# A Nanobody on a Phage Tail Protein: Reading an Interface Change by Change

## The covered surface

The binder covers a patch built from two stretches of the target chain, partly strand and partly loop. It is a mixed surface: leucines, prolines, an isoleucine and a tryptophan offer greasy contact, while acidic side chains and exposed backbone call for hydrogen bonds. The target is a minor tail protein from Bernalvirus, perhaps only one domain of it, and the binder is a nanobody, a single antibody domain that grips with three loops, CDR1 to CDR3. Every structure and every binding effect described here comes from computation; none has been measured in a laboratory.

Target sequence: MSLKTFKQDPTARLDYPVDWSAYLEPGDSIATATARTDTPGDGFTVEDPVALLEDTTIVWIATNNAALGTYTVSVHIVTVAGREDERSIKIQVTEQ

Starting nanobody: QVQLVESGGGLVQTGDSLRLSCAASGRSLSSYINGWFRQAPGKERELVAAILGHPHFEYYADFAKGRFTISRDNAKNMLYLRMSSLKPEDTAVYYCAAADNENGTFKRFNIDYWGQGTQVTVSS

A model of the two together, with the target as the first chain:
Amino acid sequence: MSLKTFKQDPTARLDYPVDWSAYLEPGDSIATATARTDTPGDGFTVEDPVALLEDTTIVWIATNNAALGTYTVSVHIVTVAGREDERSIKIQVTEQ
Amino acid sequence: QVQLVESGGGLVQTGDSLRLSCAASGRSLSSYINGWFRQAPGKERELVAAILGHPHFEYYADFAKGRFTISRDNAKNMLYLRMSSLKPEDTAVYYCAAADNENGTFKRFNIDYWGQGTQVTVSS
Repeated sequence: MSLKTFKQDPTARLDYPVDWSAYLEPGDSIATATARTDTPGDGFTVEDPVALLEDTTIVWIATNNAALGTYTVSVHIVTVAGREDERSIKIQVTEQ
Repeated sequence: QVQLVESGGGLVQTGDSLRLSCAASGRSLSSYINGWFRQAPGKERELVAAILGHPHFEYYADFAKGRFTISRDNAKNMLYLRMSSLKPEDTAVYYCAAADNENGTFKRFNIDYWGQGTQVTVSS
């Protein structure tokens, strides 16, 4: 399954929404959310905490002149009903 | 650090359209989660709509869906709310809001920056 890839300039700080509404059962909601990169690199920062807007998690990513290339960012949620799931996006750090 | 100033409110009739504007200064709106809240007399301030920058994402409260449109102009550092098919129950003070992710949830208790508000009154 192909992950969606977004381009980000080496000096940018951008917010990335991940919509969980199709995953959540009626009456359930997001209790906690965390995010990480699986592609470590100096400067590439997945910020804490993950922000919430209803059933959407919002991940702020600052590139801080990280090396050019593709970074995988994974968002993990735990719902009020105790369900867990994880989704990933790819960030291509590239000069614009 | 960001300052927000709303404008465009006023007295209108049921069925009219109105566009609210929020001018931001000090910092770019794209550094925050942005949205509009409203507060009717005797009620709590409630979320109307919110907008995120990348990729573009818009959220609307149920009462706003199909009638209101949020938009942002990053070059002008402006946030807008176009309201159509206005009803008397839309009468409220409308507030521009911005929040950093450090507060977690984009709800009235977690908003870092508020504008002064602009009154919208919808007559029968």

Numbering runs sequentially along each chain, so it does not follow antibody schemes. On the target, the patch spans R13 to D19 and E47 to W60. In the starting nanobody, CDR2 does much of the work. L52, P55 and F57 all pack on the target's P17, G53 and H54 form backbone hydrogen bonds with D15, and Y59 lies on L53 and E54. From CDR3, N101 reaches P49 and W60, while G104 and F106 pair backbone to backbone with L52 of the target. CDR1 touches only the edge. Each round changes the parent sequence, meaning the best design so far, and a variant replaces it only if it is predicted to bind better.

## CDR1 and CDR2 over D15, P17 and L53

The first round combines S to D at position 31, G to D at position 53 and H to Y at position 54. Together they probably impair binding, and the parent sequence stays. In the parent, G53 bonds to D15 through its backbone, and H54 does the same while packing on L14 and Y16. The variant's model is too uncertain to show what replaces these contacts. One plausible problem is charge, since D53 would bring a negative group near the acidic D15.

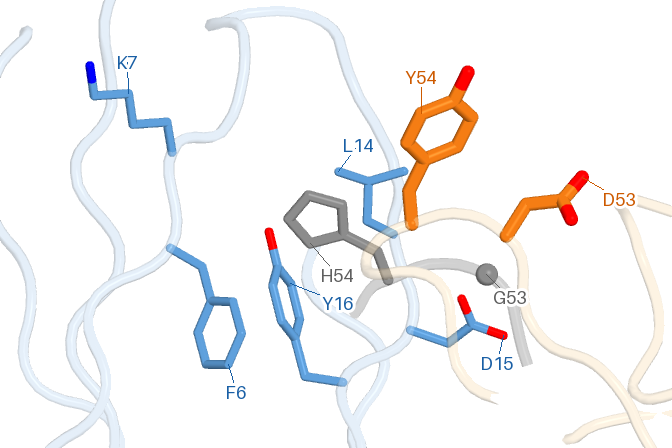
Close-up of G53D and H54Y near the target's L14, D15 and Y16, with old side chains gray, new ones orange and target residues blue. These views use one predicted model apiece and draw its polar contacts as dashes; only those that persist from model to model count as bonds in the text.

Next come Y to L at position 32 and Y to S at position 59. Here's what the pair is predicted to do to this binder: it lowers affinity, so neither change is kept. Y32 only grazes W60, but Y59 packs on L53 and E54. No reliable new contacts can be read from the model. Serine is probably too small to replace the tyrosine ring at position 59, though the pairing leaves Y32L's share unknown.

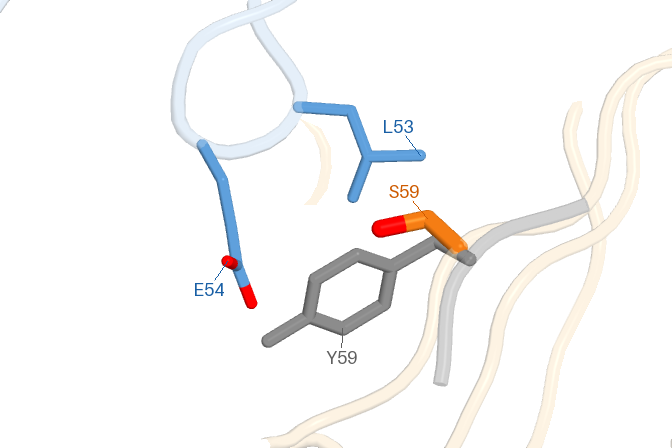
Close-up of Y59S beside the target's L53 and E54.

Another round pairs P to A at position 55 with F to I at position 57. The variant's engagement with the target likely fades, and the parent sequence carries on. P55 packs on F6, Y16 and P17, and F57 on P17 and T56; the variant's own placement is unclear. Alanine offers less surface than proline and no polar group in exchange, which may contribute, but the two changes cannot be separated.

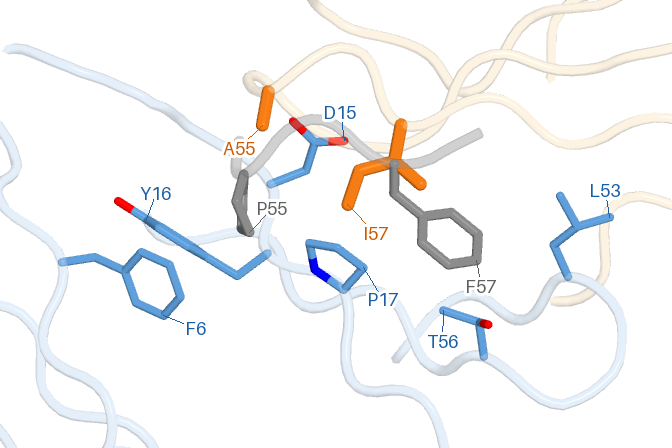
Close-up of P55A and F57I around the target's P17 and T56.

Y to L at position 32 returns, now with G to K at position 104. The effect on binding, judged against the parent sequence, is a predicted reduction, and both are dropped. G104, in CDR3, forms a backbone-to-backbone hydrogen bond with the target's L52. The variant gives no dependable view of that bond. A long, charged lysine where glycine has no side chain may well crowd this close approach.

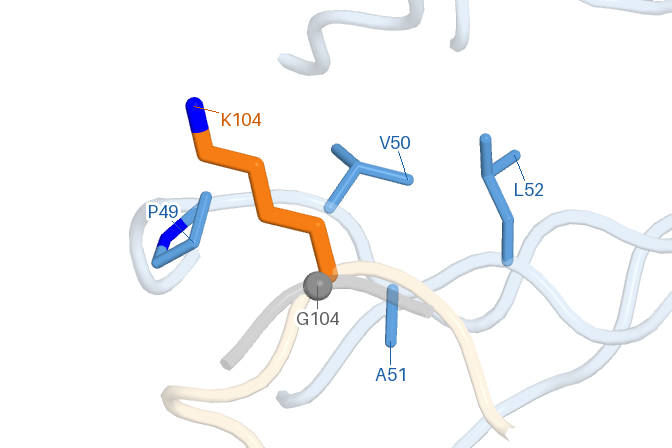
Close-up of G104K against the target's P49 to L52.

Three changes follow: Y to R at position 32, P to A at position 55 and Y to R at position 59. With them, the complex with the target is predicted to be less stable, and the parent sequence is unchanged. Y59's packing on L53 and E54 and P55's on F6, Y16 and P17 are both put at risk, and the new arrangement cannot be trusted in detail. Arginine's charge might seem suited to E54, so the lost aromatic surface is a likelier cost, though not one this trio can isolate.

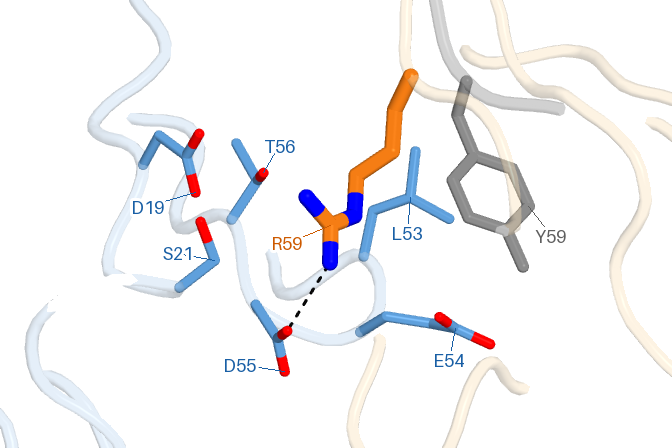
Close-up of Y59R near the target's L53, E54 and D55.

## The rim near R13, P49 and W60

Attention moves to the rim with S to D at position 31 and E to S at position 102. The pair probably makes no real difference to binding, and the parent sequence is retained. D31 brushes R13 and W60 just as S31 did, and S102 keeps E102's light touch on P49. Nearby, N101 loses its side-chain hydrogen bond to the backbone of P49. The rim residues had little contact to lose, which may explain the small effect, but the contacts do not show what offsets the missing bond.

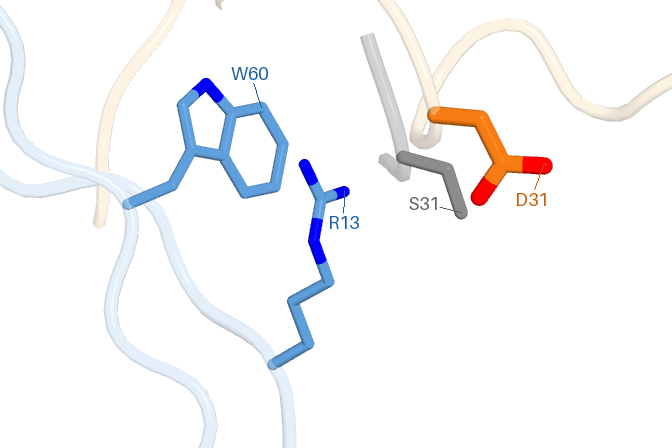
Close-up of S31D near the target's R13 and W60.

N101 itself is next, with N to W at position 101. Here's what this single change is expected to do to the binder: it lowers affinity, and the asparagine stays. Its side chain bonds to the backbone of P49 and packs on W60. The tryptophan variant settles into no dependable position. Tryptophan is much bulkier and lacks asparagine's amide, so it is probably a poor stand-in for a compact, polar contact.

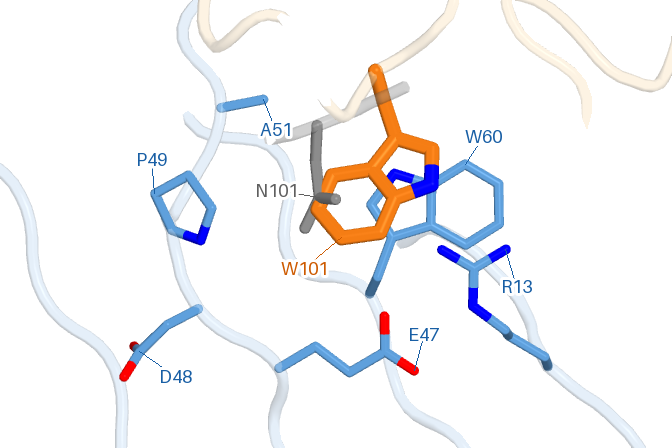
Close-up of N101W near the target's P49 and W60.

In CDR1, S to T at position 31 is joined by I to P at position 33. The variant's engagement with the target likely fades, and the parent sequence stands. S31 lightly meets R13 and W60, and I33 lightly meets A51 and I58; what becomes of them is unresolved. Proline restricts the backbone, so P33 may disturb the loop, but the threonine came with it and cannot be ruled out.

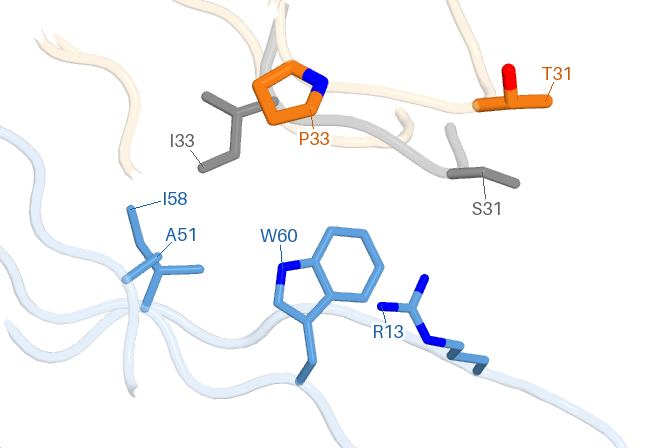
Close-up of S31T and I33P near the target's R13, A51, I58 and W60.

The following round is a single change in CDR3, D to S at position 100. Its effect on binding, judged against the parent sequence, is a predicted improvement, and S100 is carried forward. Neither residue holds a lasting contact with the target. The visible difference is next door, where N101's side chain gains a hydrogen bond to E47. Removing a negative charge beside N101 may make it easier for that residue to meet the acidic E47.

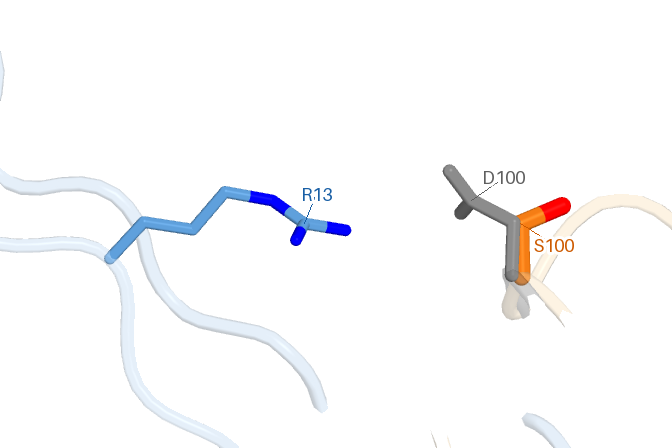
Close-up of D100S, with the target's R13 shown.

E to S at position 102 is now tried alone. Following it, the complex with the target is predicted to be less stable, so E102 remains. Glutamate and serine both touch P49 only lightly, and no other contact is seen to change. The contacts therefore do not explain the loss.

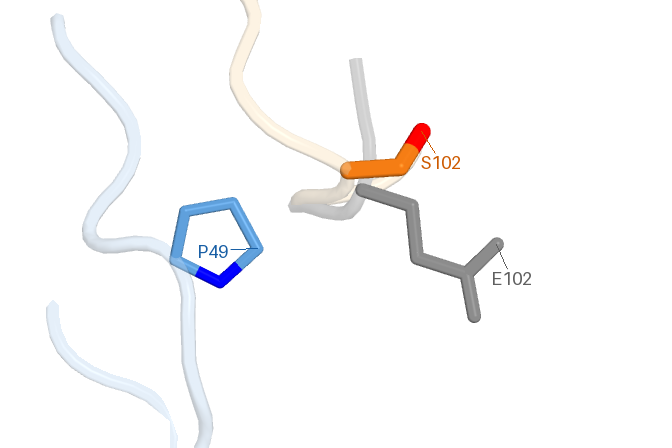
Close-up of E102S beside the target's P49.

## The stretch from R13 to P17

At the tip of CDR2, the change is G to P at position 53. It probably impairs binding severely, and the glycine is kept. In the parent sequence, G53's backbone hydrogen-bonds to D15, and the proline variant offers no trustworthy replacement. Proline makes the backbone far more rigid than glycine does, which is a likely reason for so large an effect.

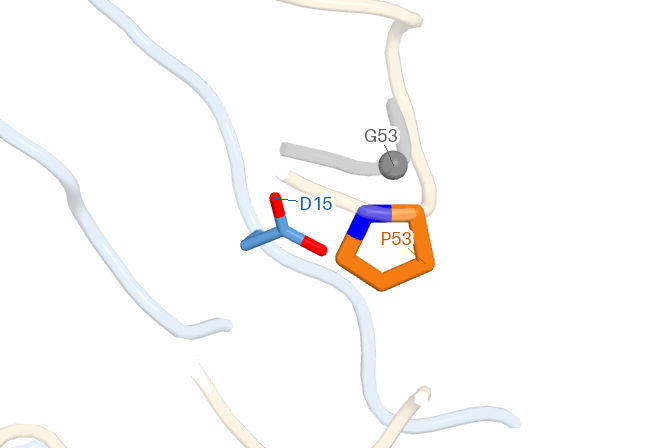
Close-up of G53P beside the target's D15.

The next change is S to N at position 31. Here's what it is predicted to do to this binder: it keeps affinity about the same, so the parent sequence is not replaced. S31 now has a backbone hydrogen bond to R13; N31 loses it and merely brushes R13 and W60. That bond at the rim seems to add little.

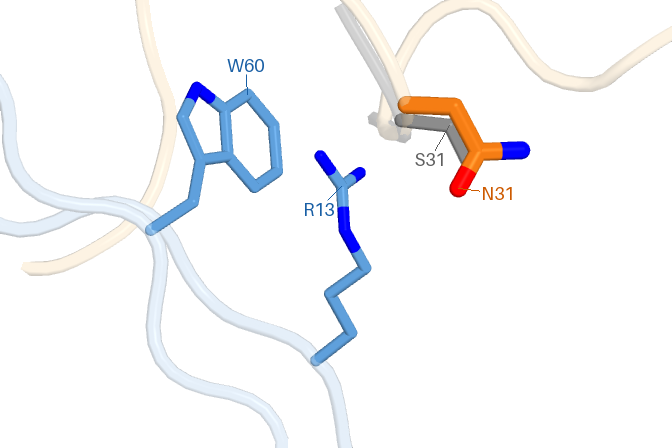
Close-up of S31N near the target's R13 and W60.

Two greasy residues are then changed together, L to V at position 52 and F to L at position 57. The variant's engagement with the target likely intensifies, and both become part of the parent sequence. V52 keeps L52's packing on P17 and I58 and adds L53. L57 holds P17 but gives up T56, and P55 also lets go of P17. V52's new contact is one possible source of the gain, but the pair cannot be split.

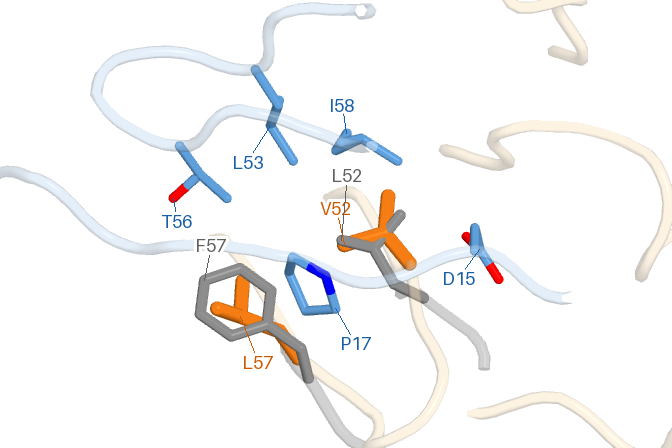
Close-up of L52V and F57L around the target's P17, L53, T56 and I58.

P to S at position 55 stands alone in the next round. Its effect on binding, judged against the parent sequence, is a predicted improvement, and S55 is carried forward. P55 packs on F6. S55 leaves F6, packs on P17, and bonds to D15 through both its backbone and its side chain. Around it, G53 loses its bond to D15, H54 exchanges one backbone bond to D15 for another, V52 releases L53, and L57 regains T56. Serine's small hydroxyl group probably suits the acidic D15 better than proline's nonpolar ring.

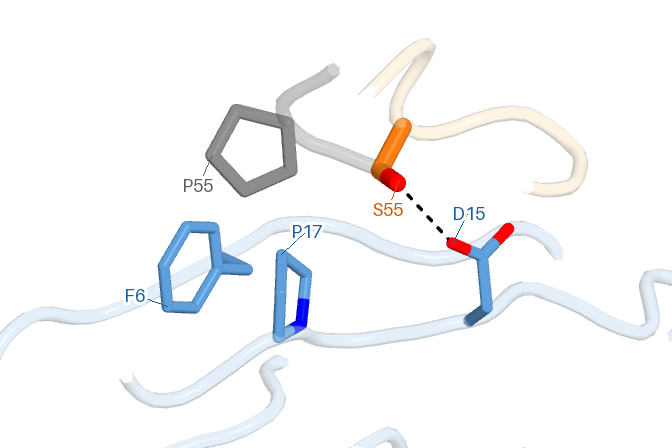
Close-up of P55S near the target's F6, D15 and P17.

The next variant takes V to L at position 52, G to P at position 53 and E to S at position 102. Following these changes, the complex with the target is predicted to be far less stable, and all three are dropped. V52 packs on I58, while G53 and E102 make only light contacts; the variant's own contacts remain unclear. A stiffer backbone at P53 is a reasonable suspect, but three changes share the result.

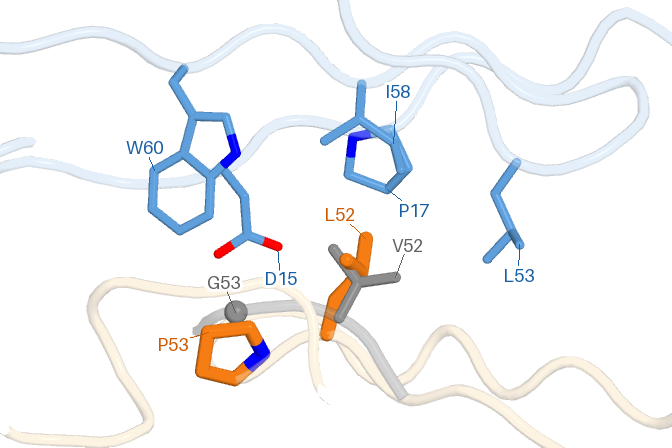
Close-up of V52L and G53P near the target's D15, P17, I58 and W60.

Another trio brings S to D at position 31, H to T at position 54 and L to Y at position 57. Together they probably improve binding, and all three join the parent sequence. T54 keeps H54's packing on L14 and its backbone bond to D15, then adds side-chain bonds to both the backbone and the side chain of D15. Y57 keeps P17 and T56, adds L53, and hydrogen-bonds to T56. D31 loses S31's backbone bond to R13, and I33 lets go of I58, while S55 now packs on D15. The added hydroxyl groups at 54 and 57 plausibly help, though no single change can claim the gain.

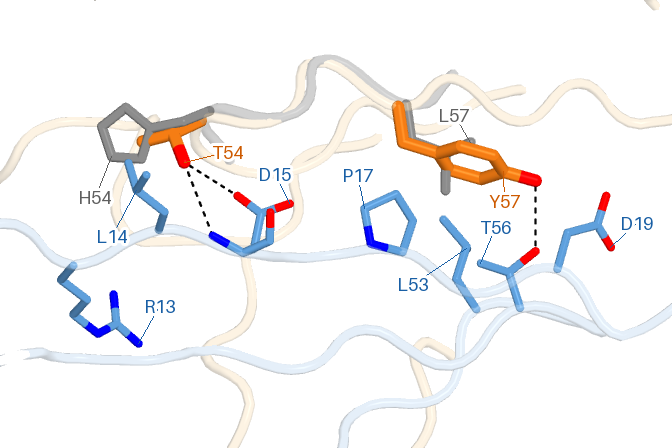
Close-up of H54T and L57Y near the target's L14, D15, P17, L53 and T56.

G to P at position 53 is then tested alone in this newer background. Here's what it is predicted to do to the binder: it lowers affinity sharply, and G53 stays. This time the model can be read. P53 packs on W60, where G53 only grazed W60 and D15, but N101 loses its hydrogen bonds to E47 and to the backbone of P49. The stiffer backbone may shift the binder enough to cost more than the new packing returns.

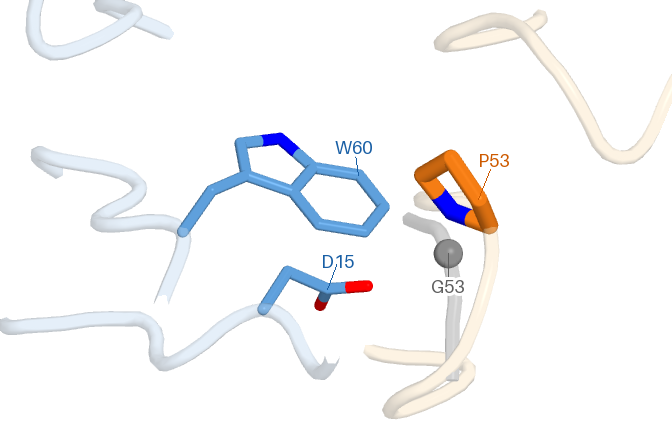
Close-up of G53P beside the target's D15 and W60.

The next round joins V to L at position 52 with E to S at position 102. The variant's engagement with the target likely fades, and by a wide margin, so the parent sequence is kept. L52 actually packs more widely than V52, on D15, P17 and I58. G53 gains a backbone bond to D15, and T54 reaches W60. Against that, S55 loses P17, and N101 again loses its bonds to E47 and P49. Leucine's extra size may displace its neighbors, but S102 shares the blame.

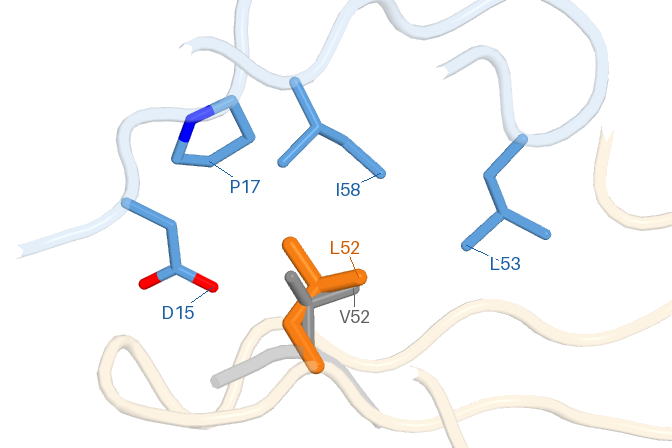
Close-up of V52L near the target's D15, P17, L53 and I58.

The best design overall is therefore the one that entered this last round. It carries S31D, L52V, H54T, P55S, F57Y and D100S, and is predicted to bind far better than the starting nanobody.

Final nanobody: QVQLVESGGGLVQTGDSLRLSCAASGRSLSDYINGWFRQAPGKERELVAAIVGTSHYEYYADFAKGRFTISRDNAKNMLYLRMSSLKPEDTAVYYCAAASNENGTFKRFNIDYWGQGTQVTVSS

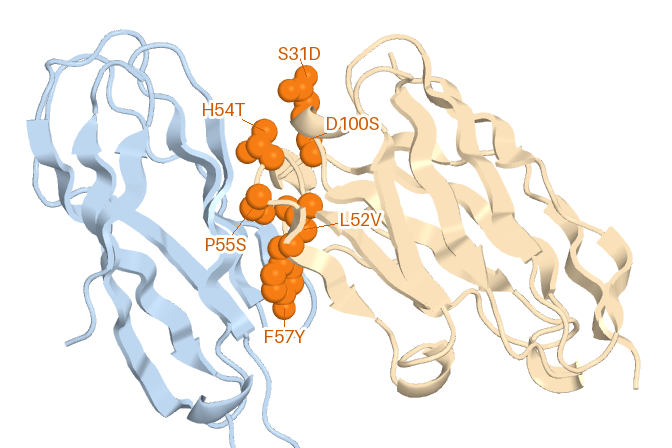
The whole final complex, target pale blue and binder pale orange, with the side chains that differ from the start as orange spheres.

## What this target wants from a binder

The predictions favor a CDR2 that combines small polar side chains over D15 with greasy or aromatic ones over P17, L53 and I58. Position 55 gives the clearest lesson: serine alone improves on proline, whereas alanine appears only in losing combinations. Threonine at 54 fits the same pattern, with its bonds to D15, but it arrived in a group. Position 53 is best left as glycine, because proline is predicted to be severely harmful each time it is tried alone.

Valine at 52 and tyrosine at 57 belong to the best design, yet neither was tested alone. Keeping tyrosine at 59 also looks wise, since serine and arginine both appear only in weaker combinations.

In CDR3, the predictions favor a compact, polar asparagine at 101, able to reach E47 and the backbone of P49; tryptophan there is unfavorable. Serine at 100 helps without lasting contact of its own. Glutamate at 102 is worth keeping, though its light touch on P49 does not say why. Glycine at 104 supports close backbone pairing, and the one lysine variant fared worse, with a second change present.

Position 31 looks tolerant: asparagine changes little, and aspartate appears in weaker, neutral and better combinations. The main things to avoid are a rigid tip at 53, bulk at 101 and the loss of the aromatic ring at 59, the last with less certainty. Counting contacts is not enough either, since a variant can gain packing at one position and still be predicted to bind far worse.